Biochemist: The target is a family IA HAD hydrolase, and the site mixes exposed hydrophobic side chains with acidic and basic ones across helices and loops. How does a small protein cover the greasy parts without stranding charges away from water?

The target sequence is: MEGIQVIGFDADDTLWVNETYFLETEQKLRLLLAPYVDGETVSTELFRTESRNMPLYGYGVKAYILSVLETAIRITGGKVPANVLEQILALGKEQLTKPVELLDGVEETLNALVGRYRLIVVTKGDLLDQEQKLRRSGIEHLFHHVEIMSDKTDREYRLLLKHLDIRPEEFLMIGNSVRSDILPPLELGSYAVHIPYHTTWEHEKVDEPVVNPRFFTVDSLWDIISLLP

The starting minibinder is: MSALARAARALLSMSASDFLRGAIFRFEVPPSESSGVDEGEVLTFRVSDDASIQVRLEDGELYVRISVLADLLDAARRVLRRIAEEGER

In silico complex, binder last:
Amino acid sequence: MEGIQVIGFDADDTLWVNETYFLETEQKLRLLLAPYVDGETVSTELFRTESRNMPLYGYGVKAYILSVLETAIRITGGKVPANVLEQILALGKEQLTKPVELLDGVEETLNALVGRYRLIVVTKGDLLDQEQKLRRSGIEHLFHHVEIMSDKTDREYRLLLKHLDIRPEEFLMIGNSVRSDILPPLELGSYAVHIPYHTTWEHEKVDEPVVNPRFFTVDSLWDIISLLP
Amino acid sequence: MSALARAARALLSMSASDFLRGAIFRFEVPPSESSGVDEGEVLTFRVSDDASIQVRLEDGELYVRISVLADLLDAARRVLRRIAEEGER
């Protein structure tokens, strides 16, 4: 890869572990609401509410918890006790304050790249939550800044490149999501490196493999050092 | 091909980590495309007693949630494959 000026990194499941919050929280919610409604109704109505709210709230733990509260109030006909609502809020706060666990090789790789490239975080989700995670991670000082996107599409990456004042071929995006981190940058003519998060599972079971001369797959973040001059 | 089948195909191209996030996936459904689901209803595809794929259409957007633990990822992919194949008929 030649001529790279800026390297963008996805955060969740690329820089640090992001535990799945929703399944565990939904199970706790079903238990809390069991006196009022059955668990299948909770699951169905939570998904309905959360998807309806996505255009207003976007992604993230706060958006999720607001939808949980709304669902609990609606499906119980307003009879959900205040202490149940307080427990729901506590679940959200617990998620927002979890310790940050860096993935293997992340700190070492970023230290090897800082000063050679402009490093940025490119992420979806709540700005405050992502900034707090980055601060708690101990690696915030290695990044020039954080770029928050409402979604990761061709349009948002095009706007990013314009703001950075660079050509597409001067940008490298690194992430775990083919749909969000790989395909849109490649469509613009940028480079992309895929780092699968769960290598103990089958990460090659995709129906249409990505075929692009600017696309690479590595097992860990450290491995990108061999792809750079 | 319906939007549901297209969404299932797209989800099959994602990594295991994409599924384990528990996020809701969103797919635009243009007016010219069949959605494969009724507006506003939640359609649930069972993977197991404790794992499912939920789908909902609203305002030209198809929303999909995959609620599975890591040990059920292969089973979830088999369900997605069946959804994709049935919508391509």

Structural biologist: We can compare each variant with the template, meaning the best design so far. The structures and binding outcomes are all computer predictions, not measurements.

Biochemist: What does F27A, in the binder's first strand, do?

Structural biologist: It ranks far lower, with no reliable placement on the target. F27 only grazes the target's R179, which hardly explains so large an effect. The ring may also support the binder's own fold.

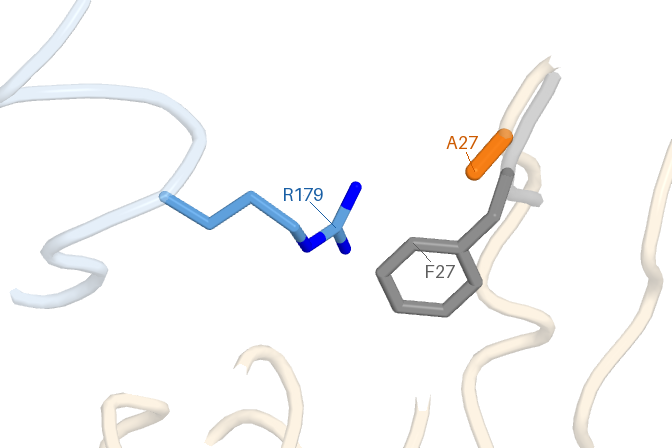
F27A beside target R179, with the old side chain gray, the new one orange and target residues blue. Dashes in these pictures mark polar contacts in a single prediction; the text counts only contacts that most of the models share.

Biochemist: And L12V in the first helix, with A70G in a loop?

Structural biologist: The pair ranks about level with the template. L12 brushes the target's K205 and D207, while the shorter valine reaches only D207. Position 70 has no steady partner either way, so little contact is lost.

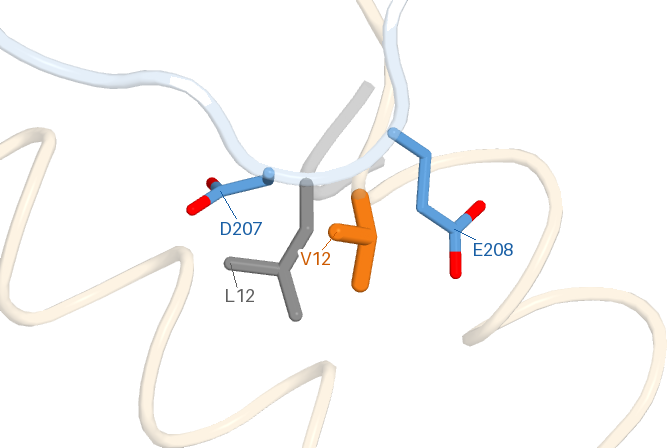
L12V near target D207 and E208.

Biochemist: What about R26K, in the first strand?

Structural biologist: Predicted binding is essentially unchanged. The backbone hydrogen bond from R26 to the target's R179 gives way to a glancing contact. Lysine keeps the positive charge and much of the length, which may suffice.

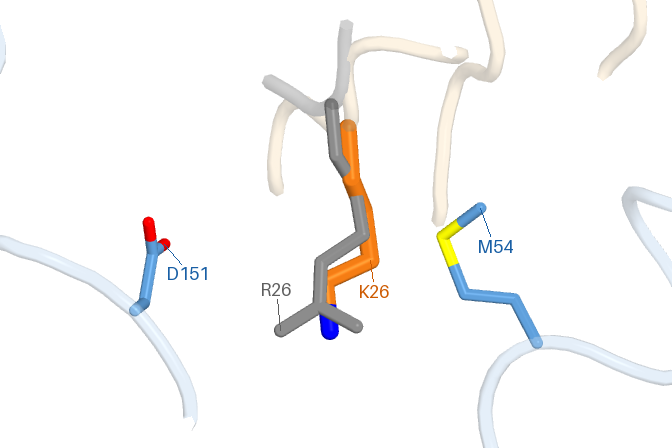
R26K with target M54 and D151.

Biochemist: How does the loop mutation I24G fare?

Structural biologist: It is predicted to destabilize the complex severely. I24 nestles against F47, E50, S51 and M54 on a target helix, and with glycine no convincing complex forms. Removing the side chain probably uncovers that partly hydrophobic patch and loosens the binder's loop.

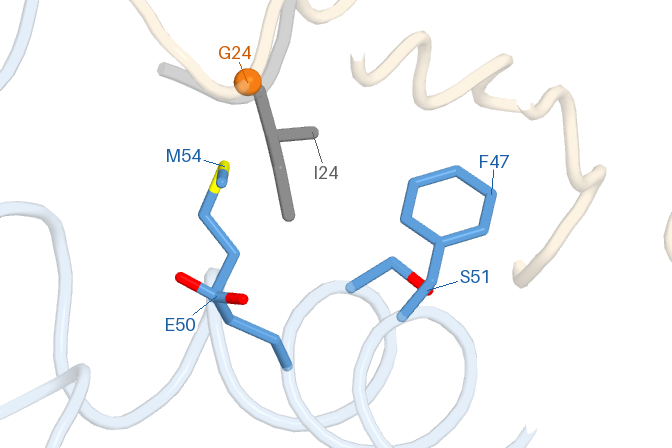
I24G laid onto the template's pose, with target F47, E50, S51 and M54.

Biochemist: And G22F, in the same loop?

Structural biologist: It comes out behind in the prediction. Glycine has no steady contact, whereas phenylalanine lies against the target's Y59 and K124 and hydrogen-bonds to Y59 through its backbone. However, binder L20 loses target H198, so accommodating the ring may disturb the neighbouring helix.

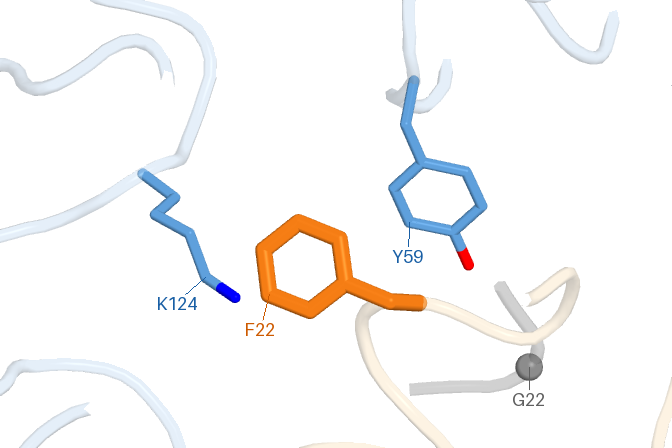
G22F near target Y59 and K124, with the old binder laid onto the new pose.

Biochemist: What happens with R21L, in the second helix?

Structural biologist: Predicted binding is weaker. R21 forms salt bridges with the target's D10 and D13 and a hydrogen bond to the backbone of D12. Leucine merely rests against D12. Binder L20 also loses target H198, although binder R77 gains target E204. The likely cost is leaving an acidic cluster without its positive partner.

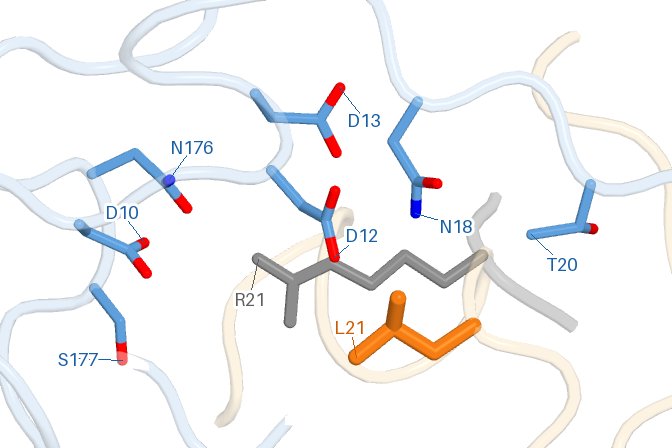
R21L among target residues including D10, D12 and D13.

Biochemist: Take D71M in a loop together with D74W in the third helix.

Structural biologist: That variant scores far below the template and cannot be placed with confidence. Neither aspartate steadily touches the target, so the contacts offer no explanation, and neither mutation can be blamed alone.

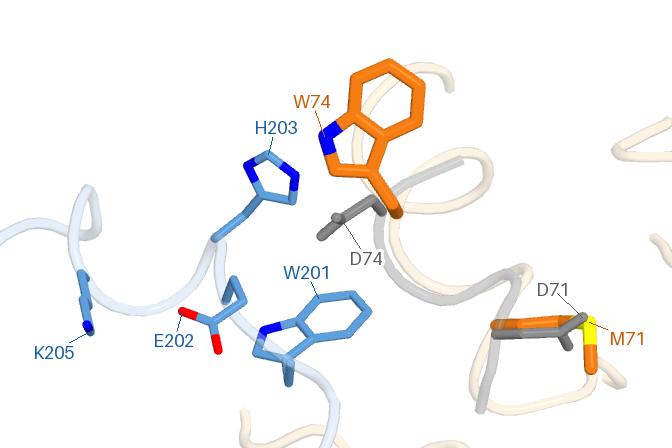
D71M and D74W near target W201, E202, H203 and K205.

Biochemist: What of D18A with L20M, both in the second helix?

Structural biologist: They rank much lower, leaving the binding mode uncertain. In the template, D18 hydrogen-bonds to the target's S177 and L20 leans on its H198. Alanine cannot make that side-chain bond, and methionine is more flexible than leucine. Either could contribute.

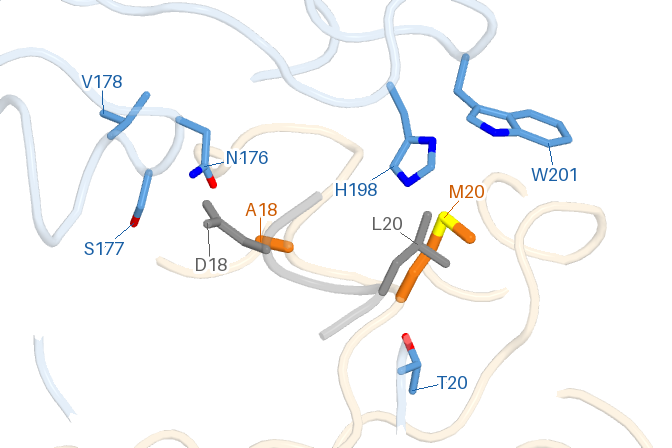
D18A and L20M laid onto the template's pose, near target S177 and H198.

Biochemist: And D74H by itself?

Structural biologist: It makes no appreciable difference to the ranking. Where aspartate has no steady partner, histidine touches and hydrogen-bonds to the target's E204, and binder S17 gains a bond to the backbone of target N176. Exposed hydrogen bonds compete with water, which may be why these add so little.

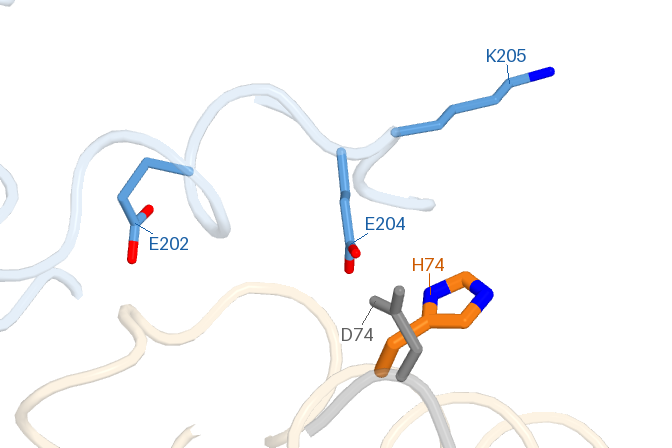
D74H with target E202, E204 and K205.

Biochemist: How about L69E, in the loop before the third helix?

Structural biologist: Predicted binding is far weaker, and no dependable arrangement emerges. L69 makes a hydrophobic contact with the target's L23. A carboxylate there would presumably shed water without finding a compensating charge.

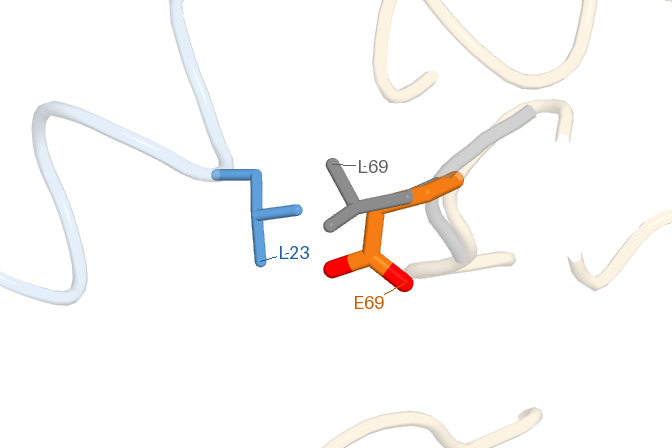
L69E laid onto the template's pose, beside target L23.

Biochemist: And A70Y, next door?

Structural biologist: It scores on a par with the template. Tyrosine reaches the target's H198, which alanine does not, while binder S17 loses its hydrogen bond to target N176. With glycine also tolerated, position 70 looks permissive.

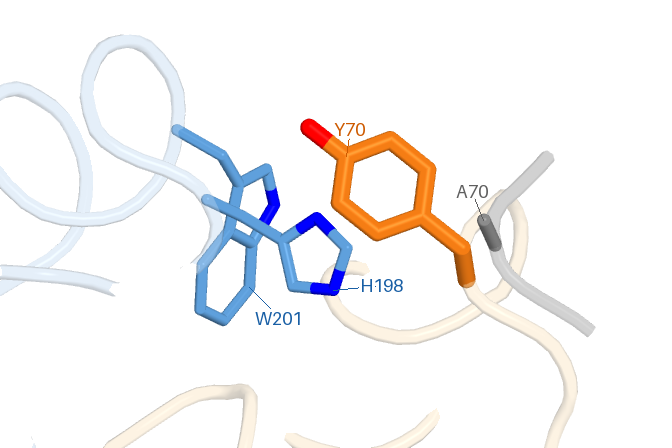
A70Y near target H198 and W201.

Biochemist: What do L20D and L69R do together?

Structural biologist: They are predicted to destabilize the complex greatly, and the binder finds no clear seat. The leucines that meet the target's H198 and L23 both become charged. That fits a preference for a nonpolar residue at 69, as L69E suggests, but this pair cannot separate the two effects.

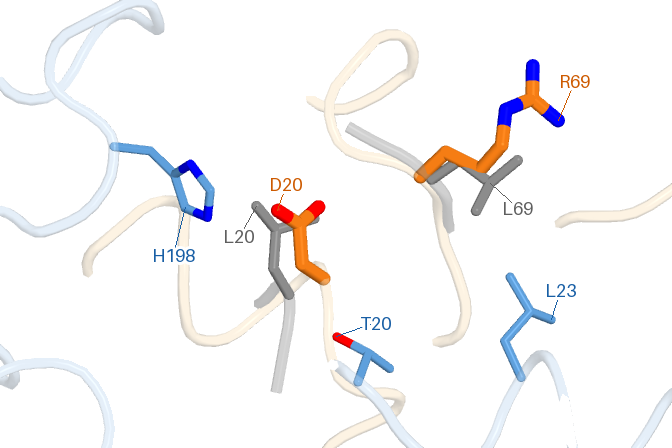
L20D and L69R laid onto the template's pose, with target T20, L23 and H198.

Biochemist: And D18P with I24V?

Structural biologist: The pair comes out far behind, without a trustworthy predicted complex. Proline removes the carboxylate that bonds to the target's S177 and may distort the second helix. Valine offers one carbon fewer to the patch around target F47 and M54. Whether valine alone would be tolerated stays open.

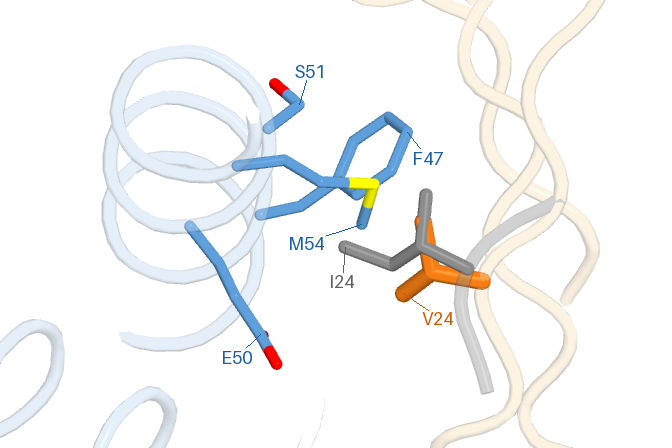
I24V laid onto the template's pose, with target F47, E50, S51 and M54.

Biochemist: What about Q54K, in the third strand?

Structural biologist: It is predicted to stabilize the complex. Glutamine hydrogen-bonds to the side chain and backbone of the target's S43 and touches F47. Lysine trades those bonds for a salt bridge with target E40, while lying along S43, T44 and F47. Its hydrocarbon stem and charged tip seem to suit a helix face with an aromatic ring and an acid. This variant replaces the starting design as the template.

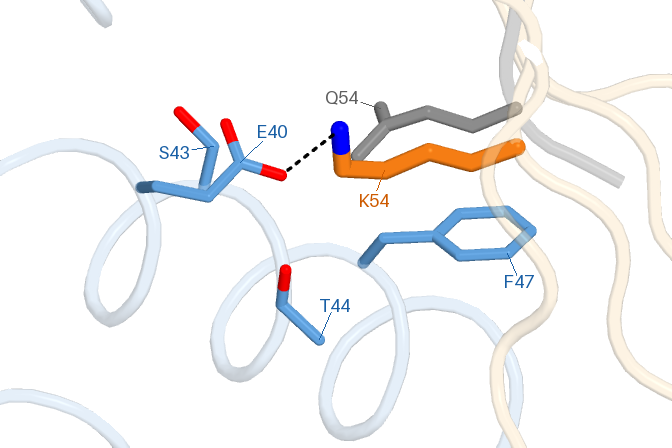
Q54K with target E40, S43, T44 and F47.

Biochemist: With K54 in place, what does R9K in the first helix do?

Structural biologist: It ranks about the same, so the template keeps arginine. A faint contact with the target's D207 disappears, and binder R56 no longer sits close to the like-charged target R48. Together these changes have little apparent effect.

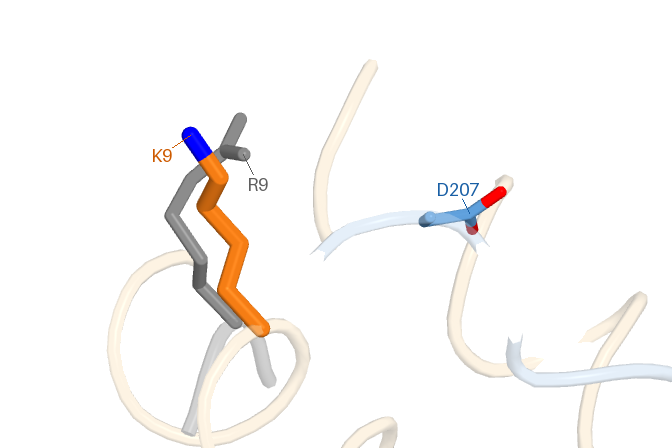
R9K near target D207.

Biochemist: And A16F in the second helix, with D74Y?

Structural biologist: That scores far below the template, with no well-defined placement. A16 sits against the target's W201, where phenylalanine may not fit, while D74 has no steady contact. Position 74 accepts histidine, but tyrosine and tryptophan each appear only in a poorly ranked pair, so either mutation could be responsible.

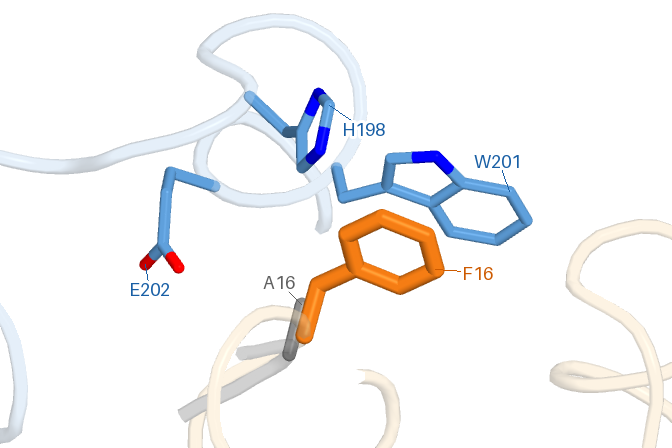
A16F near target H198, W201 and E202.

Biochemist: How does the loop mutation A23E fare with L73V in the third helix?

Structural biologist: The variant ranks far higher and becomes the template. A23 only skims the target's F22, whereas glutamate lies against Y59 and forms a salt bridge with K124. Valine gives up the contact that L73 makes with target W201.

The whole binder also shifts. Its R9 gains a salt bridge with target E208 and its L12 settles against D207, while its S17 leaves D13 and N176 and its F19 leaves W201. The new charge pair at 23 is a plausible cause, but shortening residue 73 may permit the shift, so the credit belongs to both together.

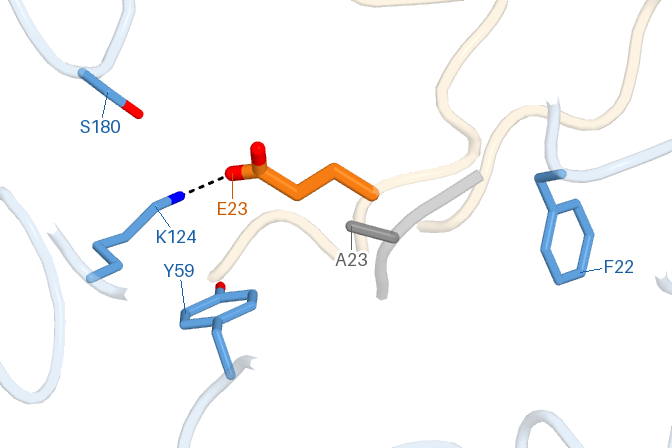
A23E with target F22, Y59, K124 and S180.

Biochemist: What happens with V55Y in the third strand and R65D in the fourth?

Structural biologist: The pair ranks far lower and has no reliable position on the target, so the template stays as it is. Binder V55 only brushes the target's F47, while binder R65 lies against that ring and forms a salt bridge with target E50. Aspartate would probably repel E50, and tyrosine may crowd the interface or the binder's own fold, but their separate contributions are unknown.

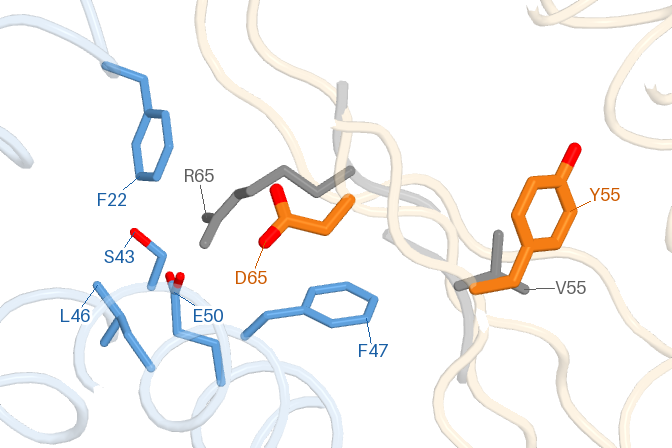
V55Y and R65D laid onto the template's pose, near target F47 and E50.

Biochemist: Which design is best overall?

Structural biologist: The one carrying A23E, Q54K and L73V. Its interface is modelled confidently, and its predicted binding is far stronger than the starting design's.

Its sequence is: MSALARAARALLSMSASDFLRGEIFRFEVPPSESSGVDEGEVLTFRVSDDASIKVRLEDGELYVRISVLADLVDAARRVLRRIAEEGER

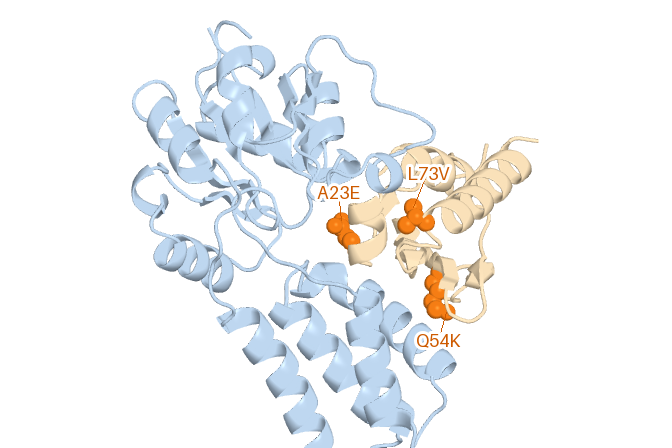
The final complex, with the target pale blue, the binder pale orange and the side chains changed by A23E, Q54K and L73V as orange spheres.

Biochemist: So what does this target want from a binder?

Structural biologist: The predictions favor a covered hydrophobic patch with matched charges around it. Binder I24 covers the target's F47 and M54, and binder V42 and Y63, neither varied here, also meet F47. For charge, they favor lysine at 54 facing target E40, arginine at 21 facing target D13, and glutamate at 23 facing target K124, the last in combination with valine at 73.

They also favor keeping the binder's aromatic F27 and nonpolar L69, although L69 has no clear target contact in the final pose. Binder D18 and R65, which pair with target S177 and E50, look worth keeping, though that rests on double mutations. Positions 9, 12, 26 and 70 tolerate the substitutions tried before the pose shifts, and extra contacts from 70 or 74 bring no predicted gain. What the predictions disfavor is stripping the side chain at 24 or 27, removing the charge at 21, putting a charge at 69, or placing a bulky ring at 22.